Side-chain swaps in a minibinder against a LysR family regulator

The target, a LysR family transcriptional regulator from Lactobacillaceae: MEFRQLVYFRTILQAGSFTKAAKQLHMAQPPLSRQISQLEAELDVQLLNRRSTGVTPTDAGTLLFNYAEQLIVLRDQADHQVRFLGTAVSGKLRVGLISSAAGVLPSGLSSMTTHYPDIQLLITEGHTYQLVDQLSKRQLDAAIVRTPFSATGMQEKPLRAERMTAVVPKKYEHDLPAHLSIKDLADLPLIVYRRFRSIFAQTFYQAQINPFIASYCDDARTAVQLANARLGVALVPESVGLAYLGIGMTVHPINYAGWRTQVKLIWPKSQAESPLLKLFVSQFYD

The starting design, a 65-residue minibinder: MKKFDFDELSDPDKNFLKVLVRETKEGRASGKYKSDSSNPFYKMLLRFLKNQGVDDVSTAKRLLR

Folding the sequences together gives this model.
Amino acid sequence: MEFRQLVYFRTILQAGSFTKAAKQLHMAQPPLSRQISQLEAELDVQLLNRRSTGVTPTDAGTLLFNYAEQLIVLRDQADHQVRFLGTAVSGKLRVGLISSAAGVLPSGLSSMTTHYPDIQLLITEGHTYQLVDQLSKRQLDAAIVRTPFSATGMQEKPLRAERMTAVVPKKYEHDLPAHLSIKDLADLPLIVYRRFRSIFAQTFYQAQINPFIASYCDDARTAVQLANARLGVALVPESVGLAYLGIGMTVHPINYAGWRTQVKLIWPKSQAESPLLKLFVSQFYD
Amino acid sequence: MKKFDFDELSDPDKNFLKVLVRETKEGRASGKYKSDSSNPFYKMLLRFLKNQGVDDVSTAKRLLR
Repeated sequence: MEFRQLVYFRTILQAGSFTKAAKQLHMAQPPLSRQISQLEAELDVQLLNRRSTGVTPTDAGTLLFNYAEQLIVLRDQADHQVRFLGTAVSGKLRVGLISSAAGVLPSGLSSMTTHYPDIQLLITEGHTYQLVDQLSKRQLDAAIVRTPFSATGMQEKPLRAERMTAVVPKKYEHDLPAHLSIKDLADLPLIVYRRFRSIFAQTFYQAQINPFIASYCDDARTAVQLANARLGVALVPESVGLAYLGIGMTVHPINYAGWRTQVKLIWPKSQAESPLLKLFVSQFYD
Repeated sequence: MKKFDFDELSDPDKNFLKVLVRETKEGRASGKYKSDSSNPFYKMLLRFLKNQGVDDVSTAKRLLR
């Protein structure tokens, strides 16, 4: 099995056709097709279903595609790290970012990319668990995520600790205190960020309240926008509530340590010696 | 060649230069690299300073003291 065959195979599946992949690879389609047929013959398995409407992977093809992505990433990392020891400062740094933490990136990153234009920052937005999974699969080099999470084999840098807040439309603000207890939520229609659903439900059970859940959503910014539309009271981290607060709305911190979260930078221990990754991580330290 | 003036740098450039200086000093202190010429952060520091139009080696010596 040759590395170029893995590159060809990945390109065909990404493009969805042999013709499109051949154009992207700057080669004719017949030699590309021959290389895949040779790979299938060597492995004694069919990797692709060839249809009039395009190309799809078999089960074996899906498995090989996942390995091919990891192998190509590792080769590119080796090439860039070796070149970084020379005079060519280049590389791709793949960073996962939760949507609520975009504001934590240090200003020195713009100087880095300005002075070293062959360095690319590749940002993937996602949810904490998705980003942790991508990091463990070497699809990302680093990620900025929010607790809770479990990340065996990772190094961590705390960036920001935050309390949970309620974003309250005026029509639901019936002499609410400036800082809310859990029991103050009992009679409010709540908009809940789905990732925290189980944590909130356990807390409500322990507090012997059963608030009405007006909506579930997958993003804290969306929760604030639903509250701005007067659908209910959003439970979000403080920074999100303050950043997207609408007219006729108030932000009330929730006085409960069990709902505090922390934004953290995480990266694999096995990658700690990469000069490009070290350069990126170092910009978060004073 | 012009005189190096840290205070005339933009805030992003100030912060990035501080990182390059810190990482270069860390590499020296740890003994991770045989010399400055094998330290990738020293090489980046020199290029950054050269792009500022200053004498890179003499300015780096002053920043790394």

The site centred on two helical stretches of the target, around Ser107 to His115 and Pro275 to Gln283, with neighbouring loops carrying Val89, Tyr116 and Tyr285. The binder's first helix set Phe16 against target Met112, Tyr116 and Leu279, and offered Glu23 and Glu26 to target Lys278. Its second helix placed Phe41 and Met44 against the same nonpolar patch. All structures and changes in binding described here were computed from modelled interfaces, and none was measured.

1. E26S scored below the starting design. Glu26, on the binder's first helix, had formed a salt bridge with target Lys278, whereas serine made no lasting contact. A short, neutral side chain has neither the reach nor the charge for that pairing, which probably explained the drop. The start remained the running best.

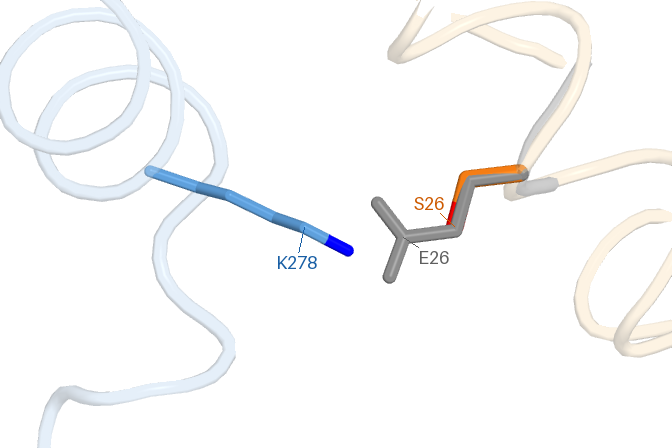
E26S beside target Lys278, with the old side chain in gray, the new one in orange and the target in blue. The close-ups each come from a single predicted structure, whose polar contacts are dashed; the text follows the consensus of the predictions, so the two can differ.

2. R47K left the predicted affinity about where it was. On the second helix, arginine and lysine both lay against target Tyr116, so either long, basic side chain appeared able to cover the ring. The swap was not kept.

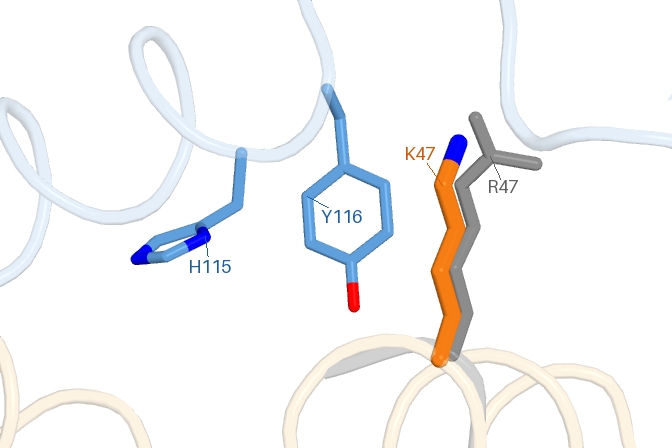
R47K with target His115 and Tyr116.

3. D56P scored level with the running best. This position lay in the binder's third helix, and neither aspartate nor proline held any steady contact with the target. Asp56 stayed.

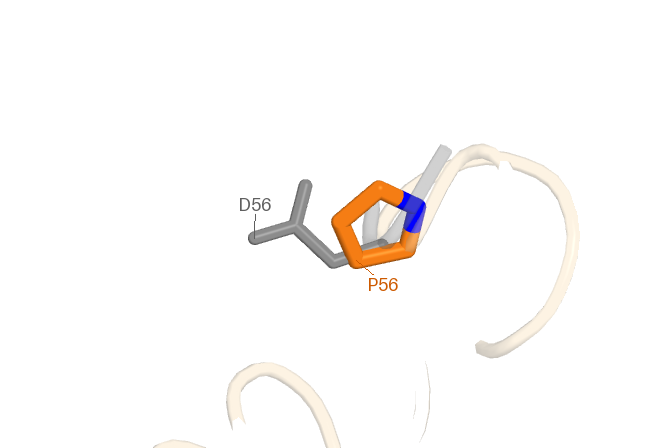
D56P, with no target residue near enough to be drawn.

4. E26Q/F48I underperformed in silico. Gln26 only grazed target Lys278, losing the salt bridge, while Ile48 kept the phenylalanine's contact with target His115 and added Tyr116. Given step 1, the missing charge was the likelier cause, although a cost from removing the aromatic ring could not be excluded. Both swaps were dropped.

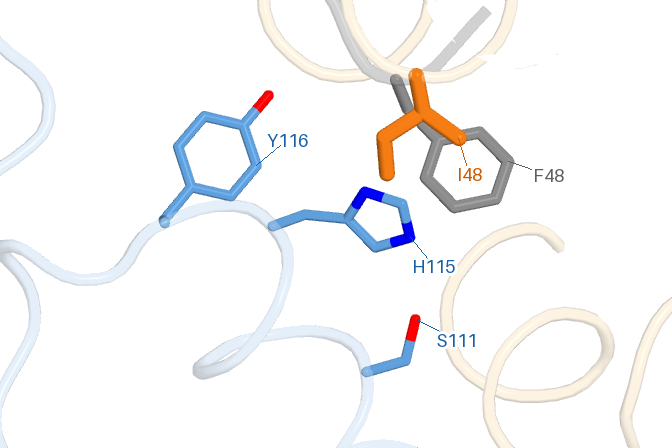
F48I with target Ser111, His115 and Tyr116.

5. N15K scored above the starting design and became the running best. Asn15, on the first helix, had hydrogen-bonded to target Ser107, and the lysine merely brushed Ser107 and Gly108. Binder Lys43 also lost a hydrogen bond to the backbone of target Leu85, and binder Met44 came away from target Phe84. These contacts did not explain the gain.

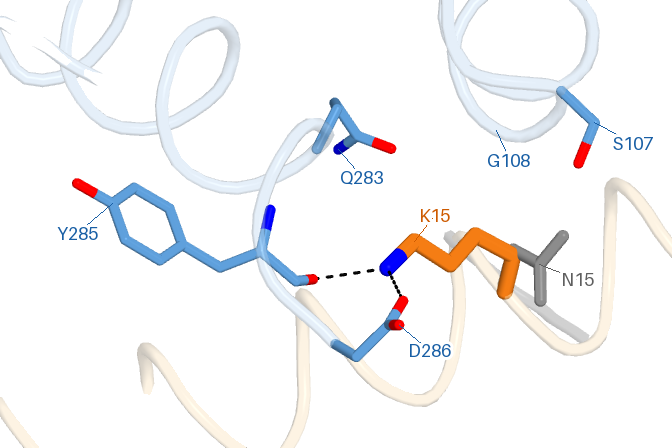
N15K among target Ser107, Gly108, Gln283, Tyr285 and Asp286.

6. P40D/K43L gave a much lower predicted affinity and was discarded. Binder Pro40 and Lys43 had made only glancing contacts, mostly with the target loop from Gly86 to Val89. In the variant the binder shifted, with Asp40 against target Phe84 and Pro275, and Leu43 just reaching Phe84. Despite new contacts near target Ser111, binder Glu23 lost its salt bridge to Lys278 and binder Phe41 left Pro275. The disturbance thus seemed to spread across both helices, and this step could not apportion it between the swaps.

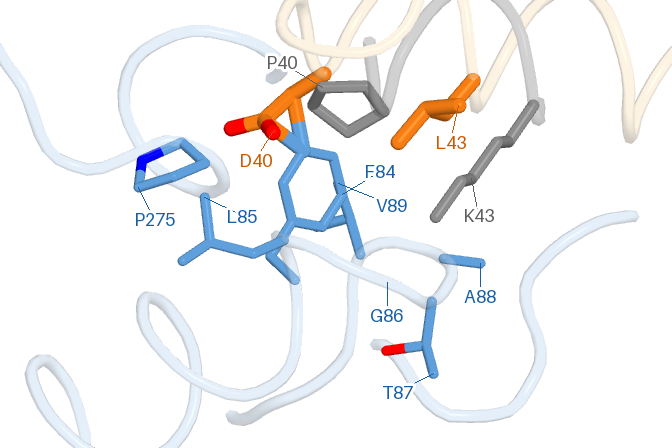
P40D/K43L with the target stretch from Phe84 to Val89 and Pro275.

7. E23L outperformed the running best in silico and was carried forward with N15K. The glutamate, on the first helix, had made a salt bridge with target Lys278 and a hydrogen bond to Ser282. Leucine gave up both bonds, still rested against those residues, and also reached target Leu279. The position apparently suited a nonpolar side chain, which could extend the hydrophobic patch without the cost of stripping water from a carboxylate.

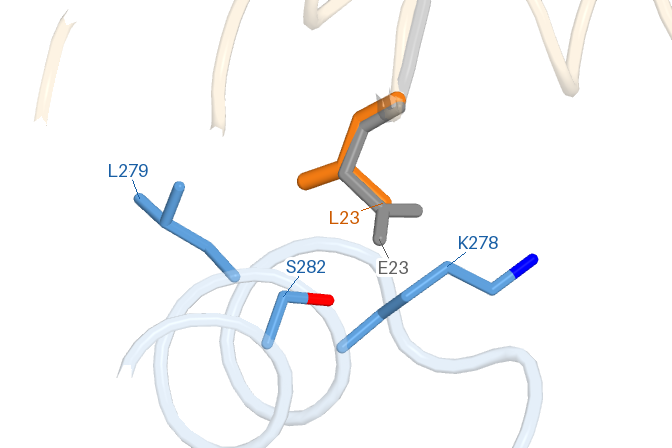
E23L with target Lys278, Leu279 and Ser282.

8. L17V/F41Y raised the predicted affinity, and both swaps joined the running best. Binder position 17 had no steady target contact before or after. Tyr41 kept the ring's contacts with target Pro275, Lys278 and Leu279, added Val89, and hydrogen-bonded to the Pro275 backbone. Elsewhere, binder Pro12 and Asp13 gained backbone hydrogen bonds to target Ser111, while binder Lys32 lost its salt bridge with target Glu273. The new hydroxyl offered the most direct explanation, but neither swap was tested alone.

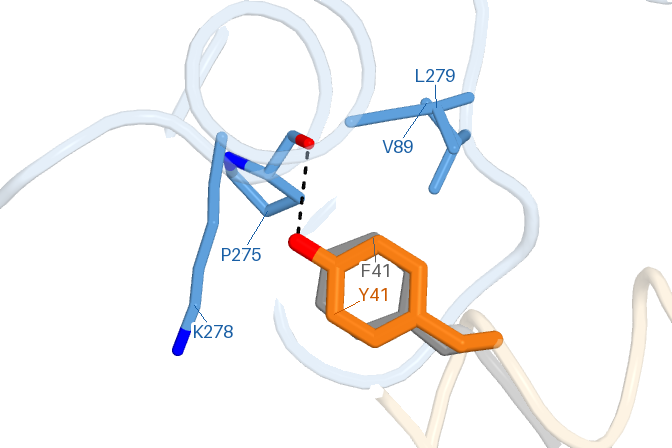
F41Y with target Val89, Pro275, Lys278 and Leu279.

9. K43M made no clear difference in silico and was not kept. Lys43 had by now been hydrogen-bonding to the backbone of target Gly86, and methionine found no stable partner. Binder Lys15 gained a hydrogen bond to the backbone of target Gln283, and binder Lys32 regained Glu273. Either the Gly86 bond was worth little or these gains offset it.

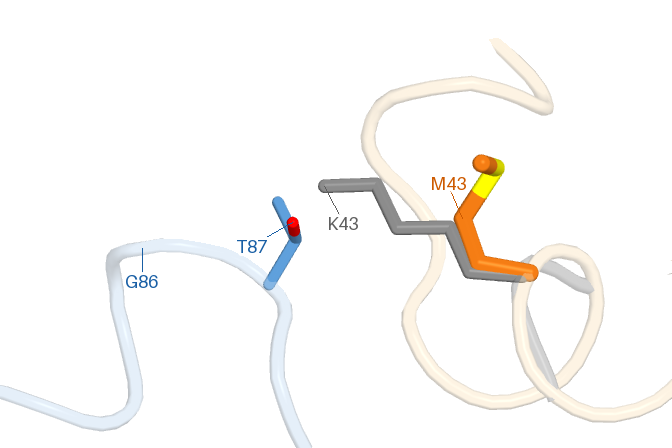
K43M near target Gly86 and Thr87.

10. K43R/L45F scored about the same as the running best, which stood. Arg43 moved the backbone hydrogen bond from target Gly86 to Thr87 and leaned on that residue, and the salt bridge from binder Lys32 returned. Binder position 45 only skimmed target Tyr116 as either leucine or phenylalanine, so the larger ring seemed to find no additional surface.

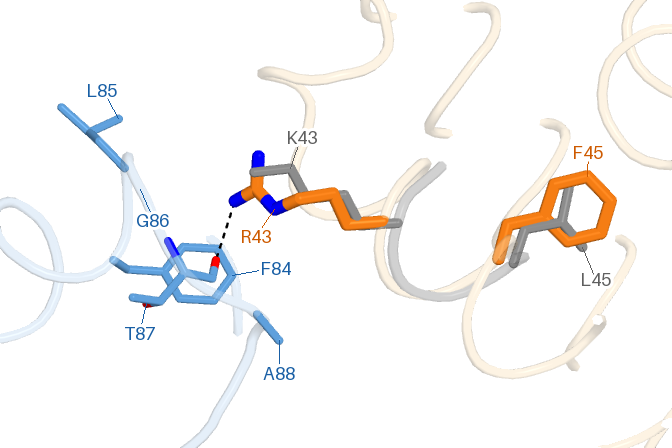
K43R/L45F with target residues Phe84 to Ala88.

11. L23S scored far below the running best. Where leucine had lain across target Lys278, Leu279 and Ser282, serine scarcely reached Ser282. New contacts from binder Lys15 to target Gly108 and Tyr285 did not make up the difference. Together with step 7, this suggested that position 23 needed nonpolar bulk, and leucine stayed.

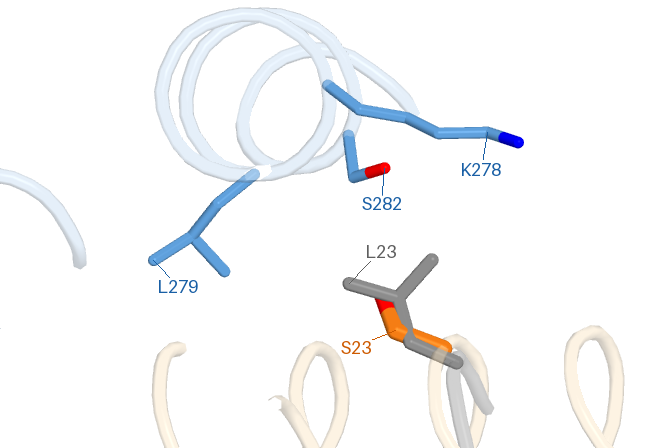
L23S with target Lys278, Leu279 and Ser282.

12. P12Q/R47V underperformed by a wide margin in silico. Gln12 still touched target Ser107 but lacked the proline's backbone hydrogen bond to Ser111. Val47 still touched target Tyr116 but could not make the salt bridge that Arg47 had by then formed with target Asp118. The binder also shifted, costing its Asp13 and Arg22 hydrogen bonds and drawing its Tyr41 off target Leu279. Either swap could have been responsible, and neither was kept.

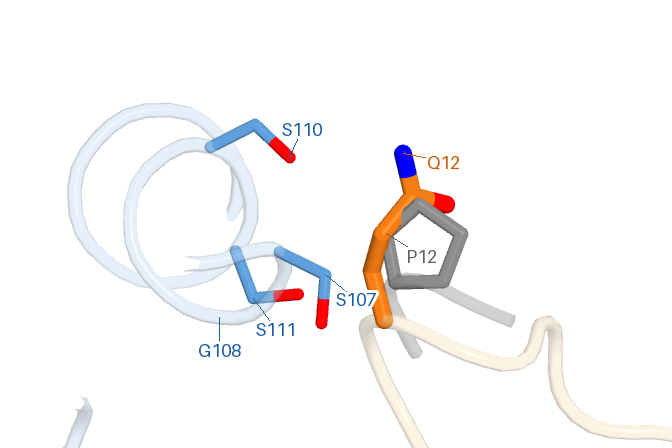
P12Q with target Ser107, Gly108, Ser110 and Ser111.

13. P40D, this time alone, lowered the predicted affinity. Aspartate lay against target Val89 just as proline had, and binder Lys15 and Lys32 even gained salt bridges with target Asp286 and Glu273, so the contacts gave no clear reason. A charge may have been unwelcome beside valine, or proline may have helped shape the second helix. Either reading fitted step 6 as well, and Pro40 remained.

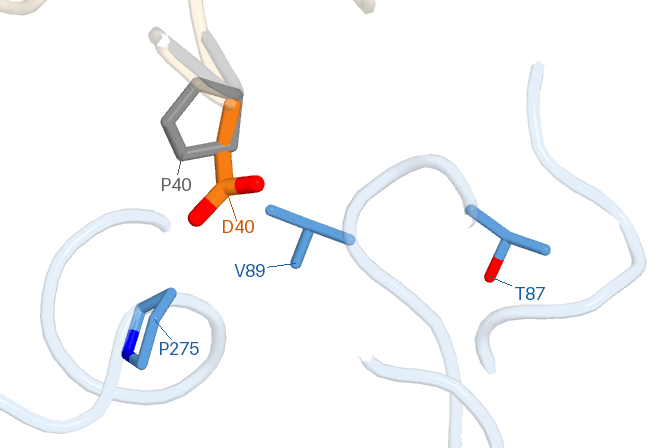
P40D with target Thr87, Val89 and Pro275.

14. R22E/R47L scored far below the running best and was dropped. The variant could not be placed reliably on the target, so its contacts were unknown. Binder Arg22 had rested on target Tyr285 and hydrogen-bonded to the backbones of Ser282 and Tyr285, while binder Arg47 had engaged Tyr116 and Asp118. Glutamate cannot donate such hydrogen bonds and leucine cannot form a salt bridge, so each helix plausibly lost an anchor.

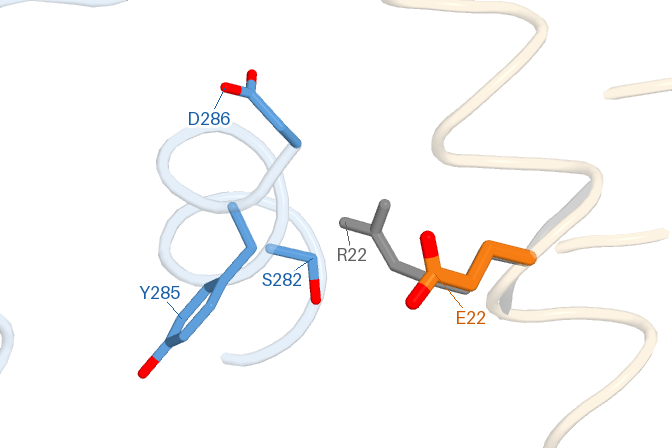
R22E, laid onto the earlier design's pose, with target Ser282, Tyr285 and Asp286.

15. With L23Q/K43R, predicted affinity was much lower, and the running best held. Gln23 touched and hydrogen-bonded to target Ser282 but lost the leucine's contacts with Lys278 and Leu279. Arg43 had no steady contact to replace the bond to target Gly86. Since arginine had been tolerated in step 10, suspicion fell on the loss of Leu23.

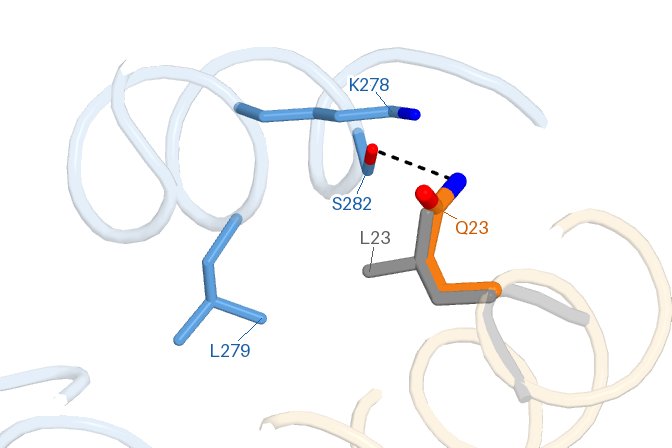
L23Q with target Lys278, Leu279 and Ser282.

16. K43R by itself scored on a par with the running best and was not adopted. Arginine traded the hydrogen bond to target Gly86 for a faint contact with Thr87, and binder Lys32 again paired with target Glu273. This neutral result pointed to L23Q as the main cause of the loss in step 15.

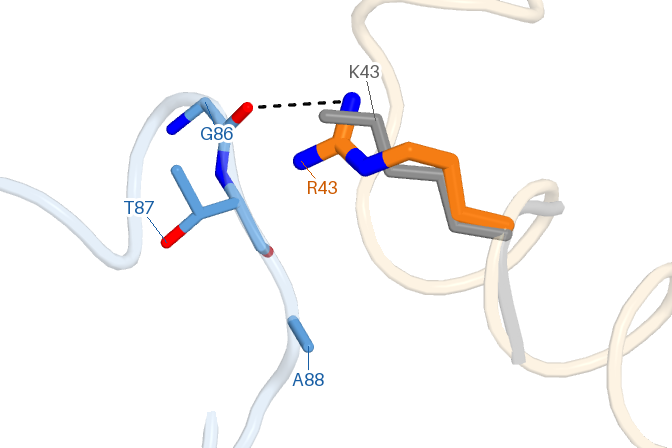
K43R near target Gly86, Thr87 and Ala88.

The best design overall came from step 8 and carried N15K/L17V/E23L/F41Y. It scored far above the start, and its interface was predicted with confidence.

Its sequence: MKKFDFDELSDPDKKFVKVLVRLTKEGRASGKYKSDSSNPYYKMLLRFLKNQGVDDVSTAKRLLR

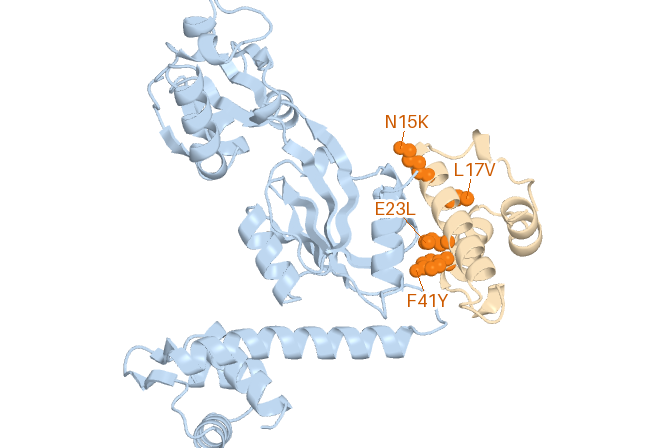
The whole final complex, with the target in pale blue, the binder in pale orange and the side chains that differ from the start as orange spheres.

Against this target, the predictions favored a nonpolar core of binder Phe16, Leu23, Tyr41 and Met44 gathered around target Leu279. The evidence was strongest at position 23, where leucine scored above glutamate, serine and glutamine. Tyrosine at 41 combined ring packing with a hydrogen bond to the target backbone, though its gain came together with Val17. Phe16 and Met44 were never varied, so their importance rested on contacts alone, as did that of binder Asp13 and Val19.

Around that core, the predictions favored keeping the binder's Arg22 by the target backbone at Ser282 and Tyr285, a long basic residue at 47 by target Tyr116 and Asp118, and proline at 40 and possibly 12. Lysine was preferred to asparagine at 15 for no evident reason. Glutamate was preferred at 26 early on, although its salt bridge was not among the final contacts. Binder positions 43, 45 and 56 tolerated swaps without benefit. The changes to avoid were a polar residue at 23, aspartate at 40, and the paired swaps that removed Arg47 along with Pro12 or Arg22.